The target is a DinB superfamily protein from Planctomycetota.

Target sequence: MISTKQLIEELQLNERLAMGLIDTIPAERFTEQPMGIRNHPAWILGHLRVSENTVYGLLTGGKSVCSEEEIAKFKVGSEPIADASMYPEKTELVEGYLEMHRLLIGALEDALPEVFTKKMDVERLISRFPTYGMFLVHVLAGHEGYHLGQLSTWRRVAGLASE

Starting minibinder: GDEEERQRRIRELQRQIREVKRRLRRMIEAGPENFDEKEYRRLRLELFMLLMQLWFPINEDDGDDFFGDDDDDDRQ

Computed backbone of the complex, before any changes:
């Protein structure tokens, strides 16, 4: 069973991995879709922030730091567009991603241990996530890992992975 | 119809959420000397679960896709 402490450590690990990748990507290339890759760095960072804002709300009783416009642009199902004018600049996207991690760490430190073992009672989610803890681990660790894998591949296909 | 039932369920969940939030505020405002930590934690857990019910099964496809499955798989 994973603990709150372990989940925070996973967020911090993924954050370091993300920054390592992002630091090698020039700001002017943040919306490219090389070789037909759909999800570009700008969308990935915004999408992680928006997805995690929902978990932040769950943990805090409904708080949100994302506007409705931001959510619509980056939510599941939104279309990444290869046009930099459609997105915040790299600096803003990175700052937003890091801010959400700080907020989540604070919310997780205040989280109730019972959440992690509570049986899932949202019918559509039961087969995938028998407990709320497994759901939280997926969204905050697995989902990030998945998109960081997409980012790593994007970087390689874009010719930015030296060696 | 189905949309009317869905909206009625949304409004009922929103009402329950407001009620739980109100009860949490009253416990804090009553001060630390009579603070029932066990009941406070129970209400916080209830709030979490109500928000889960509101944000996932009632949000049609977006609720299931929150995990990135749809956008990550490039839905086929």
């Amino acid at each position: 069973m994973i603990s709150t402490k372990q989940l925070i450590e996973e967020l911090q690990l993924n954050e370091r991995l993300a920054m390592g990748l992002i630091d090698t990507i020039p700001a002017e290339r943040f919306t490219e879709q090389p070789m037909g890759i759909r999800n570009h760095p700008a969308w990935i960072l915004g999408h992680l922030r928006v997805s995690e804002n929902t978990v932040y709300g769950l943990l805090t009783g409904g708080k949100s730091v994302c506007s409705e416009e931001e959510i619509a642009k980056f939510k599941v199902g939104s279309e990444p567009i290869a046009d930099a004018s459609m997105y915040p600049e790299k600096t803003e996207l990175v700052e937003g991603y890091l801010e959400m991690h700080r907020l989540l760490i604070g919310a997780l430190e205040d989280a109730l241990p019972e959440v992690f073992t509570k049986k899932m009672d949202v019918e559509r989610l039961i087969s995938r996530f028998p407990t709320y803890g497994m759901f939280l681990v997926h969204v905050l660790a697995g989902h990030e890992g998945y998109h960081l894998g997409q980012l790593s591949t994007w970087r390689r296909v874009a010719g930015l992975a030296s060696e | 119809g189905d949309e009317e039932e869905r909206q009625r369920r949304i409004r009922e969940l929103q009402r329950q959420i407001r009620e739980v939030k109100r009860r949490l505020r009253r416990m804090i405002e009553a001060g630390p000397e009579n603070f029932d930590e066990k009941e406070y934690r129970r209400l916080r857990l209830e709030l979490f679960m109500l928000l889960m019910q509101l944000w996932f099964p009632i949000n049609e496809d977006d609720g299931d896709d929150f995990f990135g499955d749809d956008d990550d798989d490039d839905r086929q």

All structures and effects on binding described here are computed predictions, not measurements.

## Design 1: binder Asp64 and Phe66

Alanine in place of Asp64 and glutamate in place of Phe66 leave a binder predicted to be about as good as the starting baseline. In the binder's loop, position 64 gives up a salt bridge to target Arg124, and position 66 trades packing against target Ser51, Thr54, Phe135 and Val139 for contact with Val76. Binder Asp65 leaves Val76 and pairs with target Arg128, which may offset some of the loss. Neither replacement is kept.

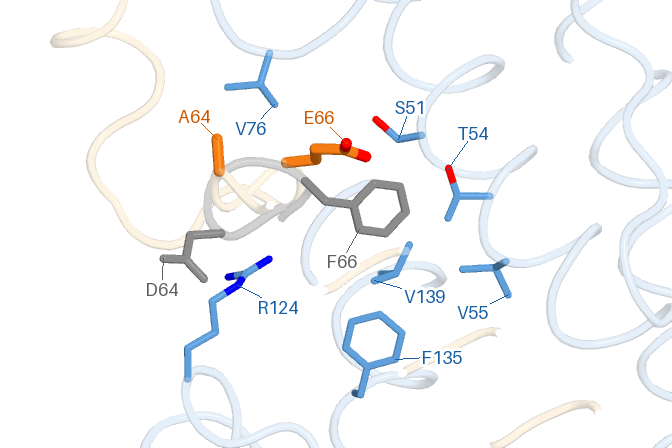
Glutamate at 66 and alanine at 64, with old side chains gray, new ones orange and target residues, including Val76, Arg124 and Phe135, blue. In every panel, a dashed line is a polar contact in that particular model; the text goes by what most predictions agree on, which may be fewer bonds.

## Design 2: binder Arg41 and Asp72

With isoleucine in place of Arg41 and leucine in place of Asp72, the binder is predicted to bind far more loosely. No reliable bound structure emerges. In the baseline, Arg41 on the second helix lies against target Leu112 and forms a salt bridge with Glu114, while loop residue Asp72 rests on target Tyr146. Both replacements remove a charge, and either could be responsible. The baseline stands.

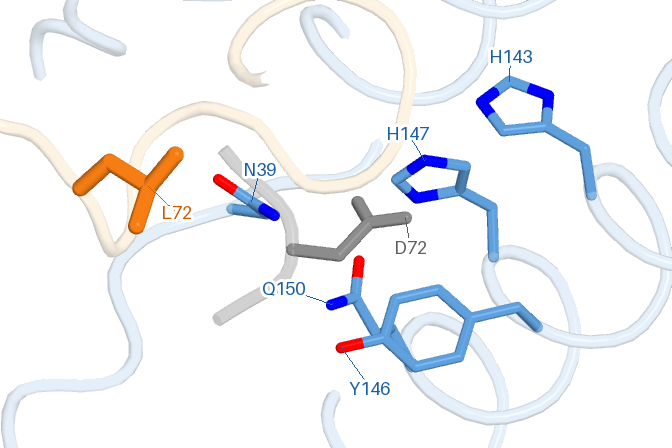
Leucine at 72, overlaid on the baseline pose, near target His143, Tyr146 and His147.

## Design 3: binder Arg41 and Asp71

If you put lysine in place of Arg41 and asparagine in place of Asp71, predicted binding stays about level. Lys41 still meets target Leu112 but loses the salt bridge to Glu114, so that pairing appears dispensable. Loop position 71 only grazes the target around Asn39 and Trp43, before and after. The baseline is unchanged.

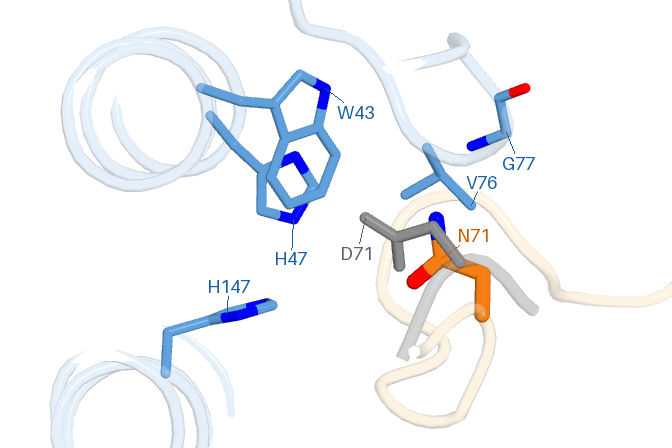
Asparagine at 71 near target Trp43, Val76 and Gly77.

## Design 4: binder Leu51 and Phe56

Isoleucine in place of Leu51 and leucine in place of Phe56 make for a weaker predicted binder. Ile51, on the second helix, keeps the contacts with target Leu58 and Gly61. Just past the helix, Leu56 touches target Val122 and Arg124 but lacks the phenylalanine's packing on Leu125 and Phe135 and its backbone hydrogen bond to Arg124. Binder Phe48 also loses target Leu59 and Leu136, and binder Met52 loses Met120, suggesting a generally looser hydrophobic fit. The pair is dropped.

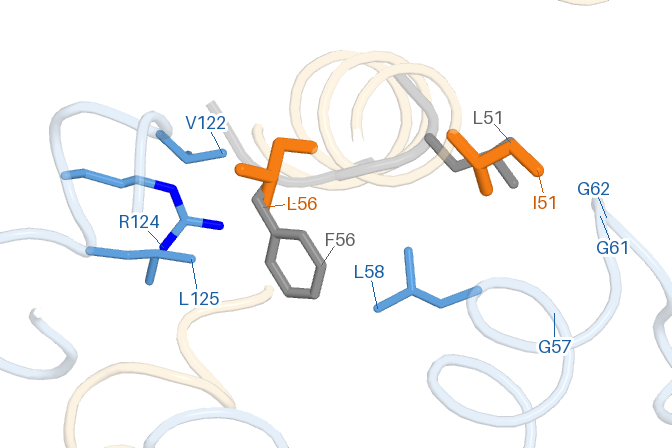
Leucine at 56 and isoleucine at 51 with target Leu58, Gly61, Val122 and Arg124.

## Design 5: binder Met52 and Phe56

With leucine in place of Met52 and methionine in place of Phe56, the binder is expected to bind much as before. Leu52 occupies the same hydrophobic patch, formed by target Leu58, Met120, Val122, Tyr132 and Phe135, and also reaches Leu125. Met56 loses Phe135 and the hydrogen bond to Arg124, but lies against Val122 and Leu125. Continued cover of this patch may make up for binder Trp55 slipping off target Gly57 and Leu58. The baseline stays.

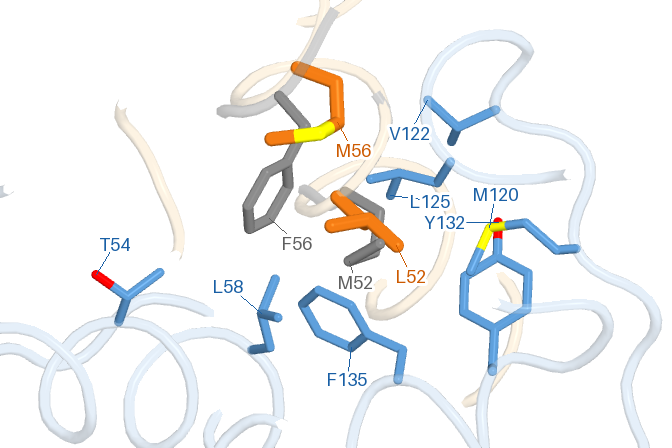
Leucine at 52 and methionine at 56 among target Leu58, Val122, Leu125 and Phe135.

## Design 6: binder Leu45 and Phe67

Put aspartate in place of Leu45 and leucine in place of Phe67, and predicted binding falls steeply. The binder has no dependable placement on the target. Leu45 normally covers target Val115 from the second helix, where a carboxylate would be a poor match. Loop residue Phe67 spans target Leu125, Phe129, Phe135 and Val139, a surface leucine may fill less well. The two effects cannot be separated, and both replacements are discarded.

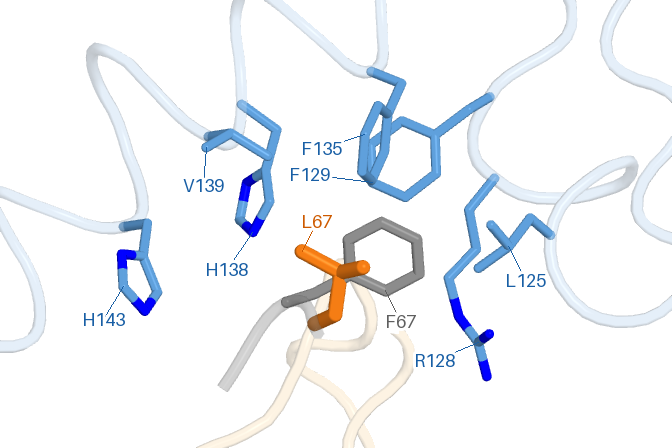
Leucine at 67 with target Leu125, Phe129, Phe135 and Val139.

## Design 7: binder Met49 and Arg75

Glutamine in place of Met49 and tyrosine in place of Arg75 yield a stronger predicted binder. On the second helix, Gln49 meets target Lys118 and Tyr132 as methionine did, now with a polar tip. Near the end of the chain, Arg75 had no consistent partner, whereas Tyr75 brushes target Asn39, Tyr146, His147 and Gln150. Such light contacts do not clearly explain the gain. This design becomes the baseline.

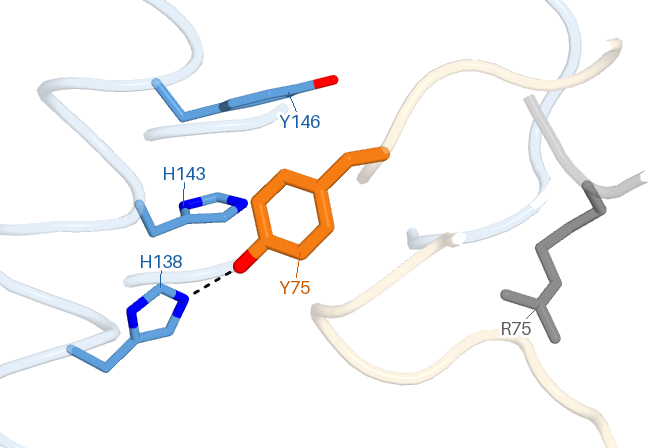
Tyrosine at 75 near target His138, His143 and Tyr146, with the previous binder overlaid on the new pose.

## Design 8: binder Trp55 and Ile58

With leucine in place of Trp55 and glutamate in place of Ile58, the binder is predicted to bind much less tightly. Trp55, late in the second helix, lies across target Thr54, Gly57, Leu58 and Gly62, where the glycines leave room for a broad ring. Leu55 instead meets target Ile71 and Lys75, and binder Phe56 loses Thr54, pointing to a shifted pose. Binder loop position 58 is marginal either way, skimming target Glu123 before and Arg124 after. The lost ring is the likelier cause, though unproven. The baseline holds.

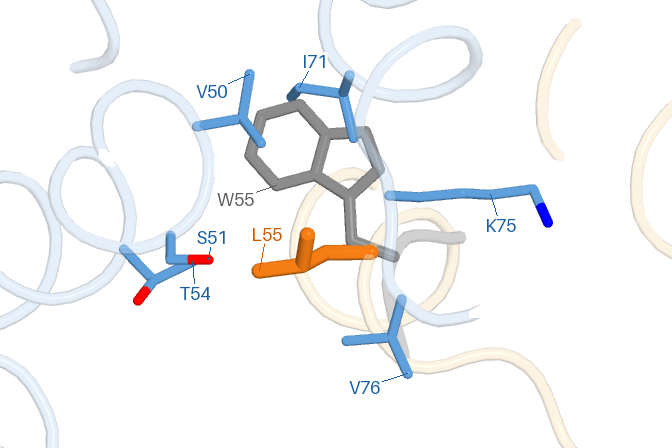
Leucine at 55 near target Thr54, Ile71 and Lys75, with the baseline overlaid on the new pose.

## Design 9: binder Gln49 and Tyr75

If you put methionine in place of Gln49 and phenylalanine in place of Tyr75, binding is predicted to go down. Position 49 keeps target Lys118 and Tyr132. Lacking the hydroxyl, Phe75 leaves the polar surroundings of target Tyr146 and His147 for Ile37, while binder Phe67 exchanges target Arg128 for Val139. This supports the glutamine and tyrosine pair without showing which matters more. Both stay in the baseline.

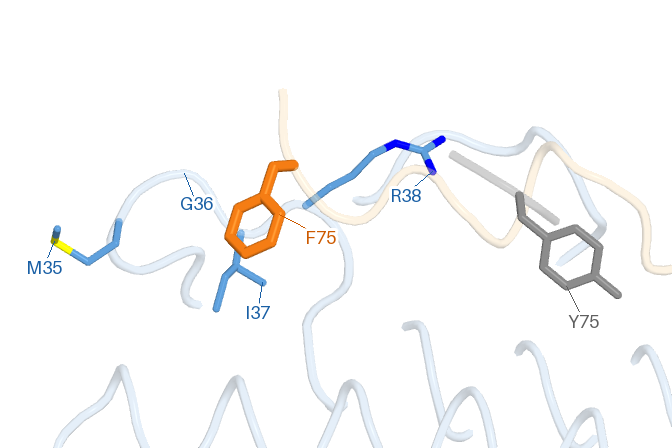
Phenylalanine at 75 beside target Ile37 and Arg38, with the baseline overlaid on the new pose.

## Design 10: binder Met52 and Asp65

Phenylalanine in place of Met52 and alanine in place of Asp65 leave an equally good binder, by prediction. Phe52 retains methionine's partners and adds target Leu125, but binder Phe48, Leu51 and Phe56 lose target Leu59, Leu58 and Leu125 respectively. The ring seems to redistribute packing more than add to it. Ala65 gives up the baseline's salt bridges to target Arg124 and Arg128 with no evident net cost. Neither replacement is carried forward.

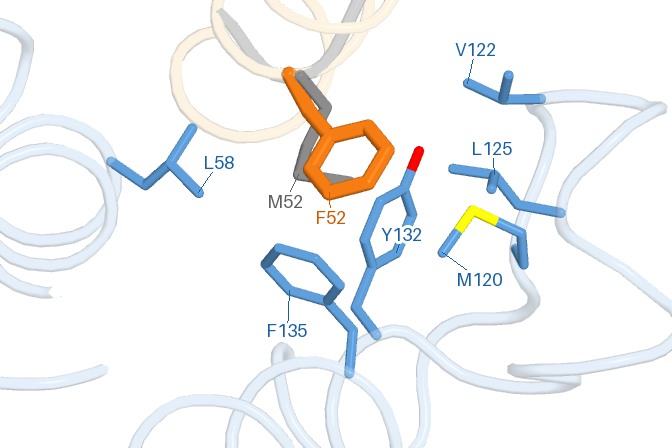
Phenylalanine at 52 among target Leu58, Met120, Leu125, Tyr132 and Phe135.

## Design 11: binder Phe56 and Phe67

With tyrosine in place of Phe56 and tryptophan in place of Phe67, the binder is expected to bind far more weakly. Tyr56 keeps target Thr54, Leu125 and Phe135 but loses Arg124. Trp67 preserves a backbone hydrogen bond to target Arg128, yet its ring moves from Arg128, Phe129 and His138 to Ser51, Phe135 and Val139. Binder Phe66 loses Val139, and Phe48 loses Leu59. Crowding, or a hydroxyl in nonpolar surroundings, could account for the decline. The baseline remains.

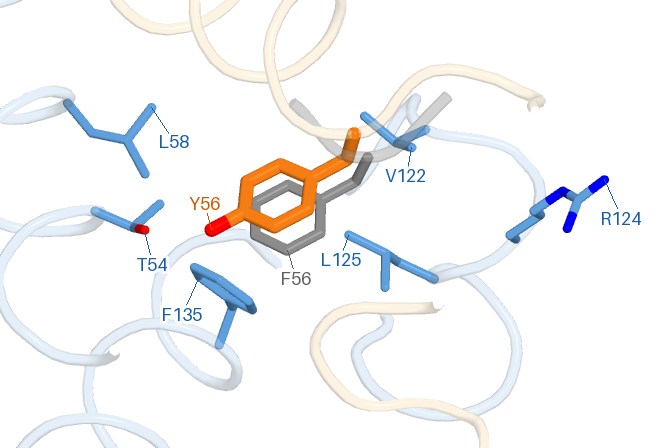
Tyrosine at 56 with target Thr54, Arg124, Leu125 and Phe135.

## Design 12: binder Leu45 and Phe48

Put tyrosine in place of Leu45 and histidine in place of Phe48, and expected binding drops sharply. No convincing complex is predicted. Baseline Phe48 reaches from the second helix into target Leu58, Leu59, Val115, Tyr132 and Leu136, a greasy site that would poorly suit a smaller, polar ring. Tyrosine may also be too bulky where Leu45 meets target Val115. Neither is adopted.

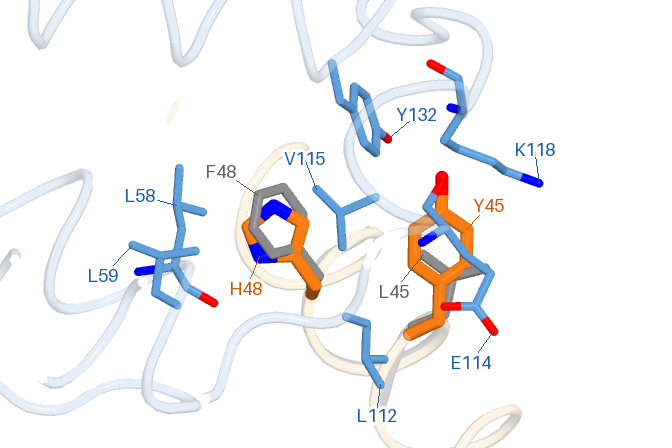
Histidine at 48 and tyrosine at 45, overlaid on the baseline pose, near target Leu58, Leu59, Val115 and Tyr132.

## Design 13: binder Leu51 and Phe56

Glutamate in place of Leu51 and tyrosine in place of Phe56 give a much weaker predicted binder. Its position on the target is uncertain. Glutamate would bring a charge to the spot where leucine covers target Leu58, Gly61 and Gly62. Tyr56, at the site beside target Leu125 and Phe135, also featured in design 11, which makes it suspect, though it is not tested alone. The baseline is retained.

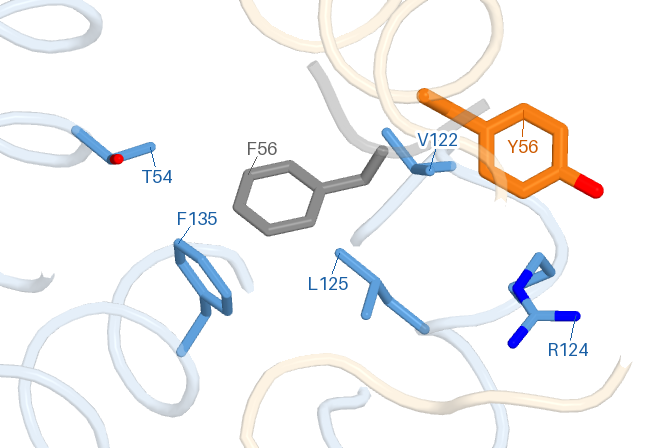
Tyrosine at 56 near target Val122, Arg124, Leu125 and Phe135.

## Design 14: binder Leu51 and Phe66

With alanine in place of Leu51 and threonine in place of Phe66, the binder is predicted to bind far more loosely. Ala51 keeps target Leu58 but misses Gly61 and Gly62. Thr66 merely grazes target Val76, where phenylalanine packed against Ser51, Val76, Phe135 and Val139. Binder Trp55 loses target Gly57 and Gly62 and Phe67 loses its packing on Arg128, despite added contacts at binder Lys21 and Leu45. Since design 1 tolerated losing Phe66, shrinking position 51 may matter more, though that design had a different baseline. The pair is set aside.

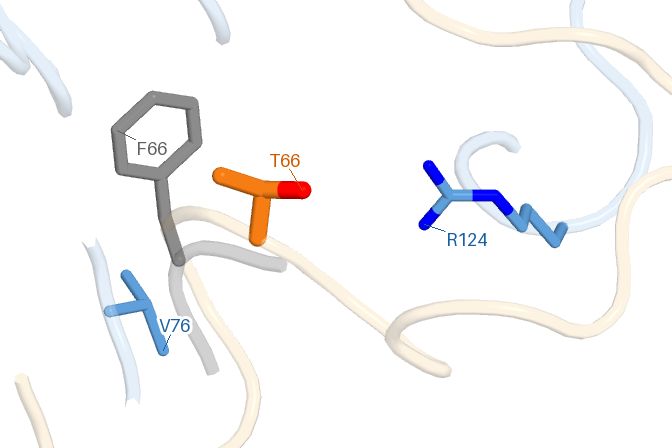
Threonine at 66 with target Val76 and Arg124, the baseline overlaid on the new pose.

## Design 15: binder Lys21 and Phe67

If you put leucine in place of Lys21 and methionine in place of Phe67, predicted binding goes down heavily. The binder finds no trustworthy pose. Lys21, on the first helix, donates a hydrogen bond to the backbone of target Gly61, which leucine's side chain cannot do. Methionine also removes the ring lying against target Arg128, Phe129 and His138. Either loss could matter, and the baseline carries on.

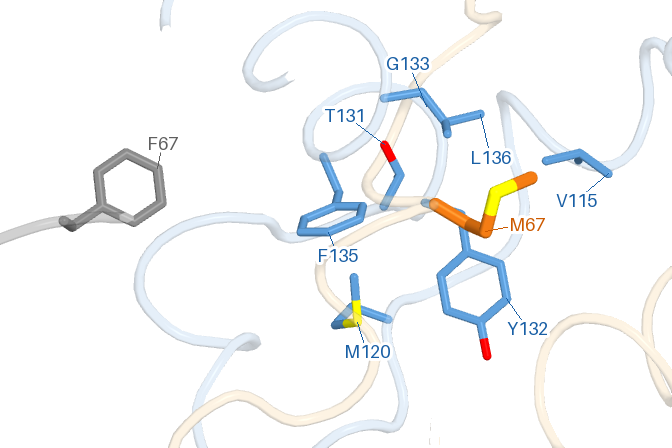
Methionine at 67, overlaid on the baseline pose, with target Met120, Tyr132 and Phe135.

## Design 16: binder Met52 and Glu60

Tryptophan in place of Met52 and aspartate in place of Glu60 leave a binder predicted to be far weaker. No well-defined binding mode appears. Loop residue Glu60 only skims target Arg124, and aspartate keeps its charge, so suspicion falls on position 52. The site between target Leu58, Met120 and Tyr132 accepts leucine and phenylalanine, but tryptophan may overfill it. Neither replacement is kept.

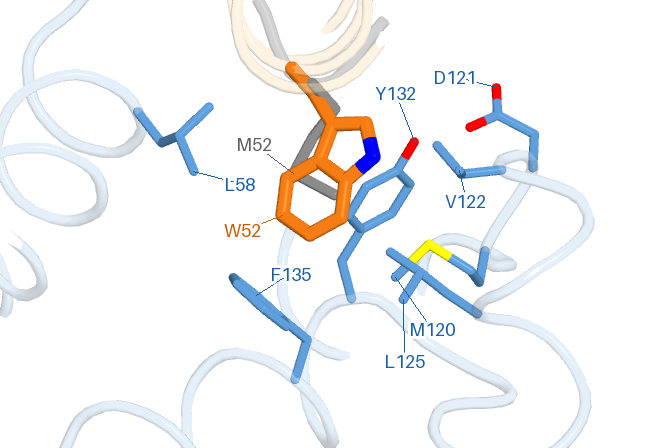
Tryptophan at 52 with target Leu58, Met120, Val122, Tyr132 and Phe135.

## Design 17: binder Leu51 and Gln53

With tyrosine in place of Leu51 and histidine in place of Gln53, the binder is predicted to bind more tightly. Tyr51 gives up target Leu58 but still covers Gly61 and Gly62, and adds a hydrogen bond to the Gly61 backbone. Gln53, also on the second helix, bonded to the backbone of target Asp121; His53 hydrogen-bonds to that residue and packs against both it and Val122. Binder Leu45 gains target Glu114, while Gln49 loses Lys118 and Trp55 loses Gly62. Each new ring combines packing with a polar bond, so either or both may help. This design becomes the baseline.

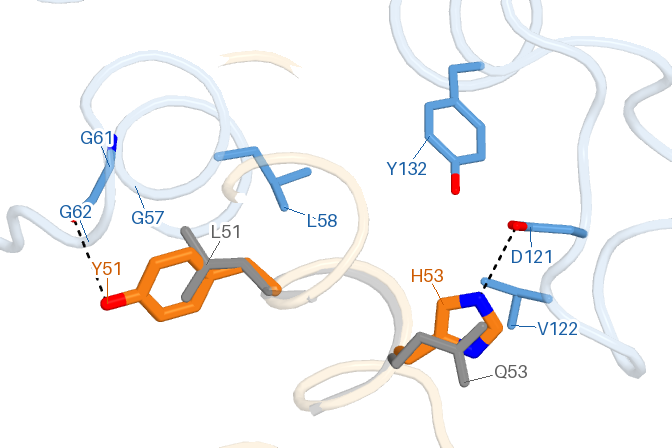
Tyrosine at 51 and histidine at 53 with target Gly61, Gly62, Asp121 and Val122.

## The resulting binder

Design 17 is the best overall, carrying Gln49, Tyr51, His53 and Tyr75. It is predicted to bind far better than the starting design, with a confidently modelled interface.

Final sequence: GDEEERQRRIRELQRQIREVKRRLRRMIEAGPENFDEKEYRRLRLELFQLYMHLWFPINEDDGDDFFGDDDDDDYQ

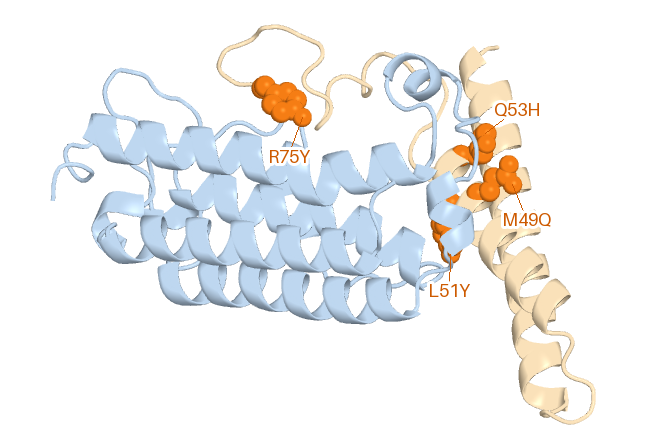
The final complex, with the target pale blue, the binder pale orange and side chains that differ from the start as orange spheres.

## What the target wants

Because replacements come in pairs, preferences at single positions are inferences. The predictions favor a hydrophobic face on the binder's second helix: Leu45 on target Val115, Phe48 against Leu58, Leu59 and Leu136, and methionine, leucine or phenylalanine at 52 beside Met120 and Tyr132. Broad rings suit the target's glycine-rich edge, with binder Trp55 over Gly57 and Tyr51 over Gly61 and Gly62. In the binder's loop, the predictions favor phenylalanine at 56 and 67 against target Leu125 and Phe135, with methionine tolerated at 56 alongside Leu52.

Around this core, the favored design places hydrogen-bonding side chains: binder Lys21 at target Gly61, Arg44 at Asp110, and Gln49 and His53 at Asp121. Its Tyr75 rests on target His143 and Tyr146. Individual salt bridges from binder positions 41, 64 and 65 appear less important.

The predictions argue against charge at binder positions 45 and 51, a polar ring at 48, tyrosine at 45 or 56, tryptophan at 52, alanine at 51, leucine at 55, replacing Phe67, and making both 41 and 72 hydrophobic.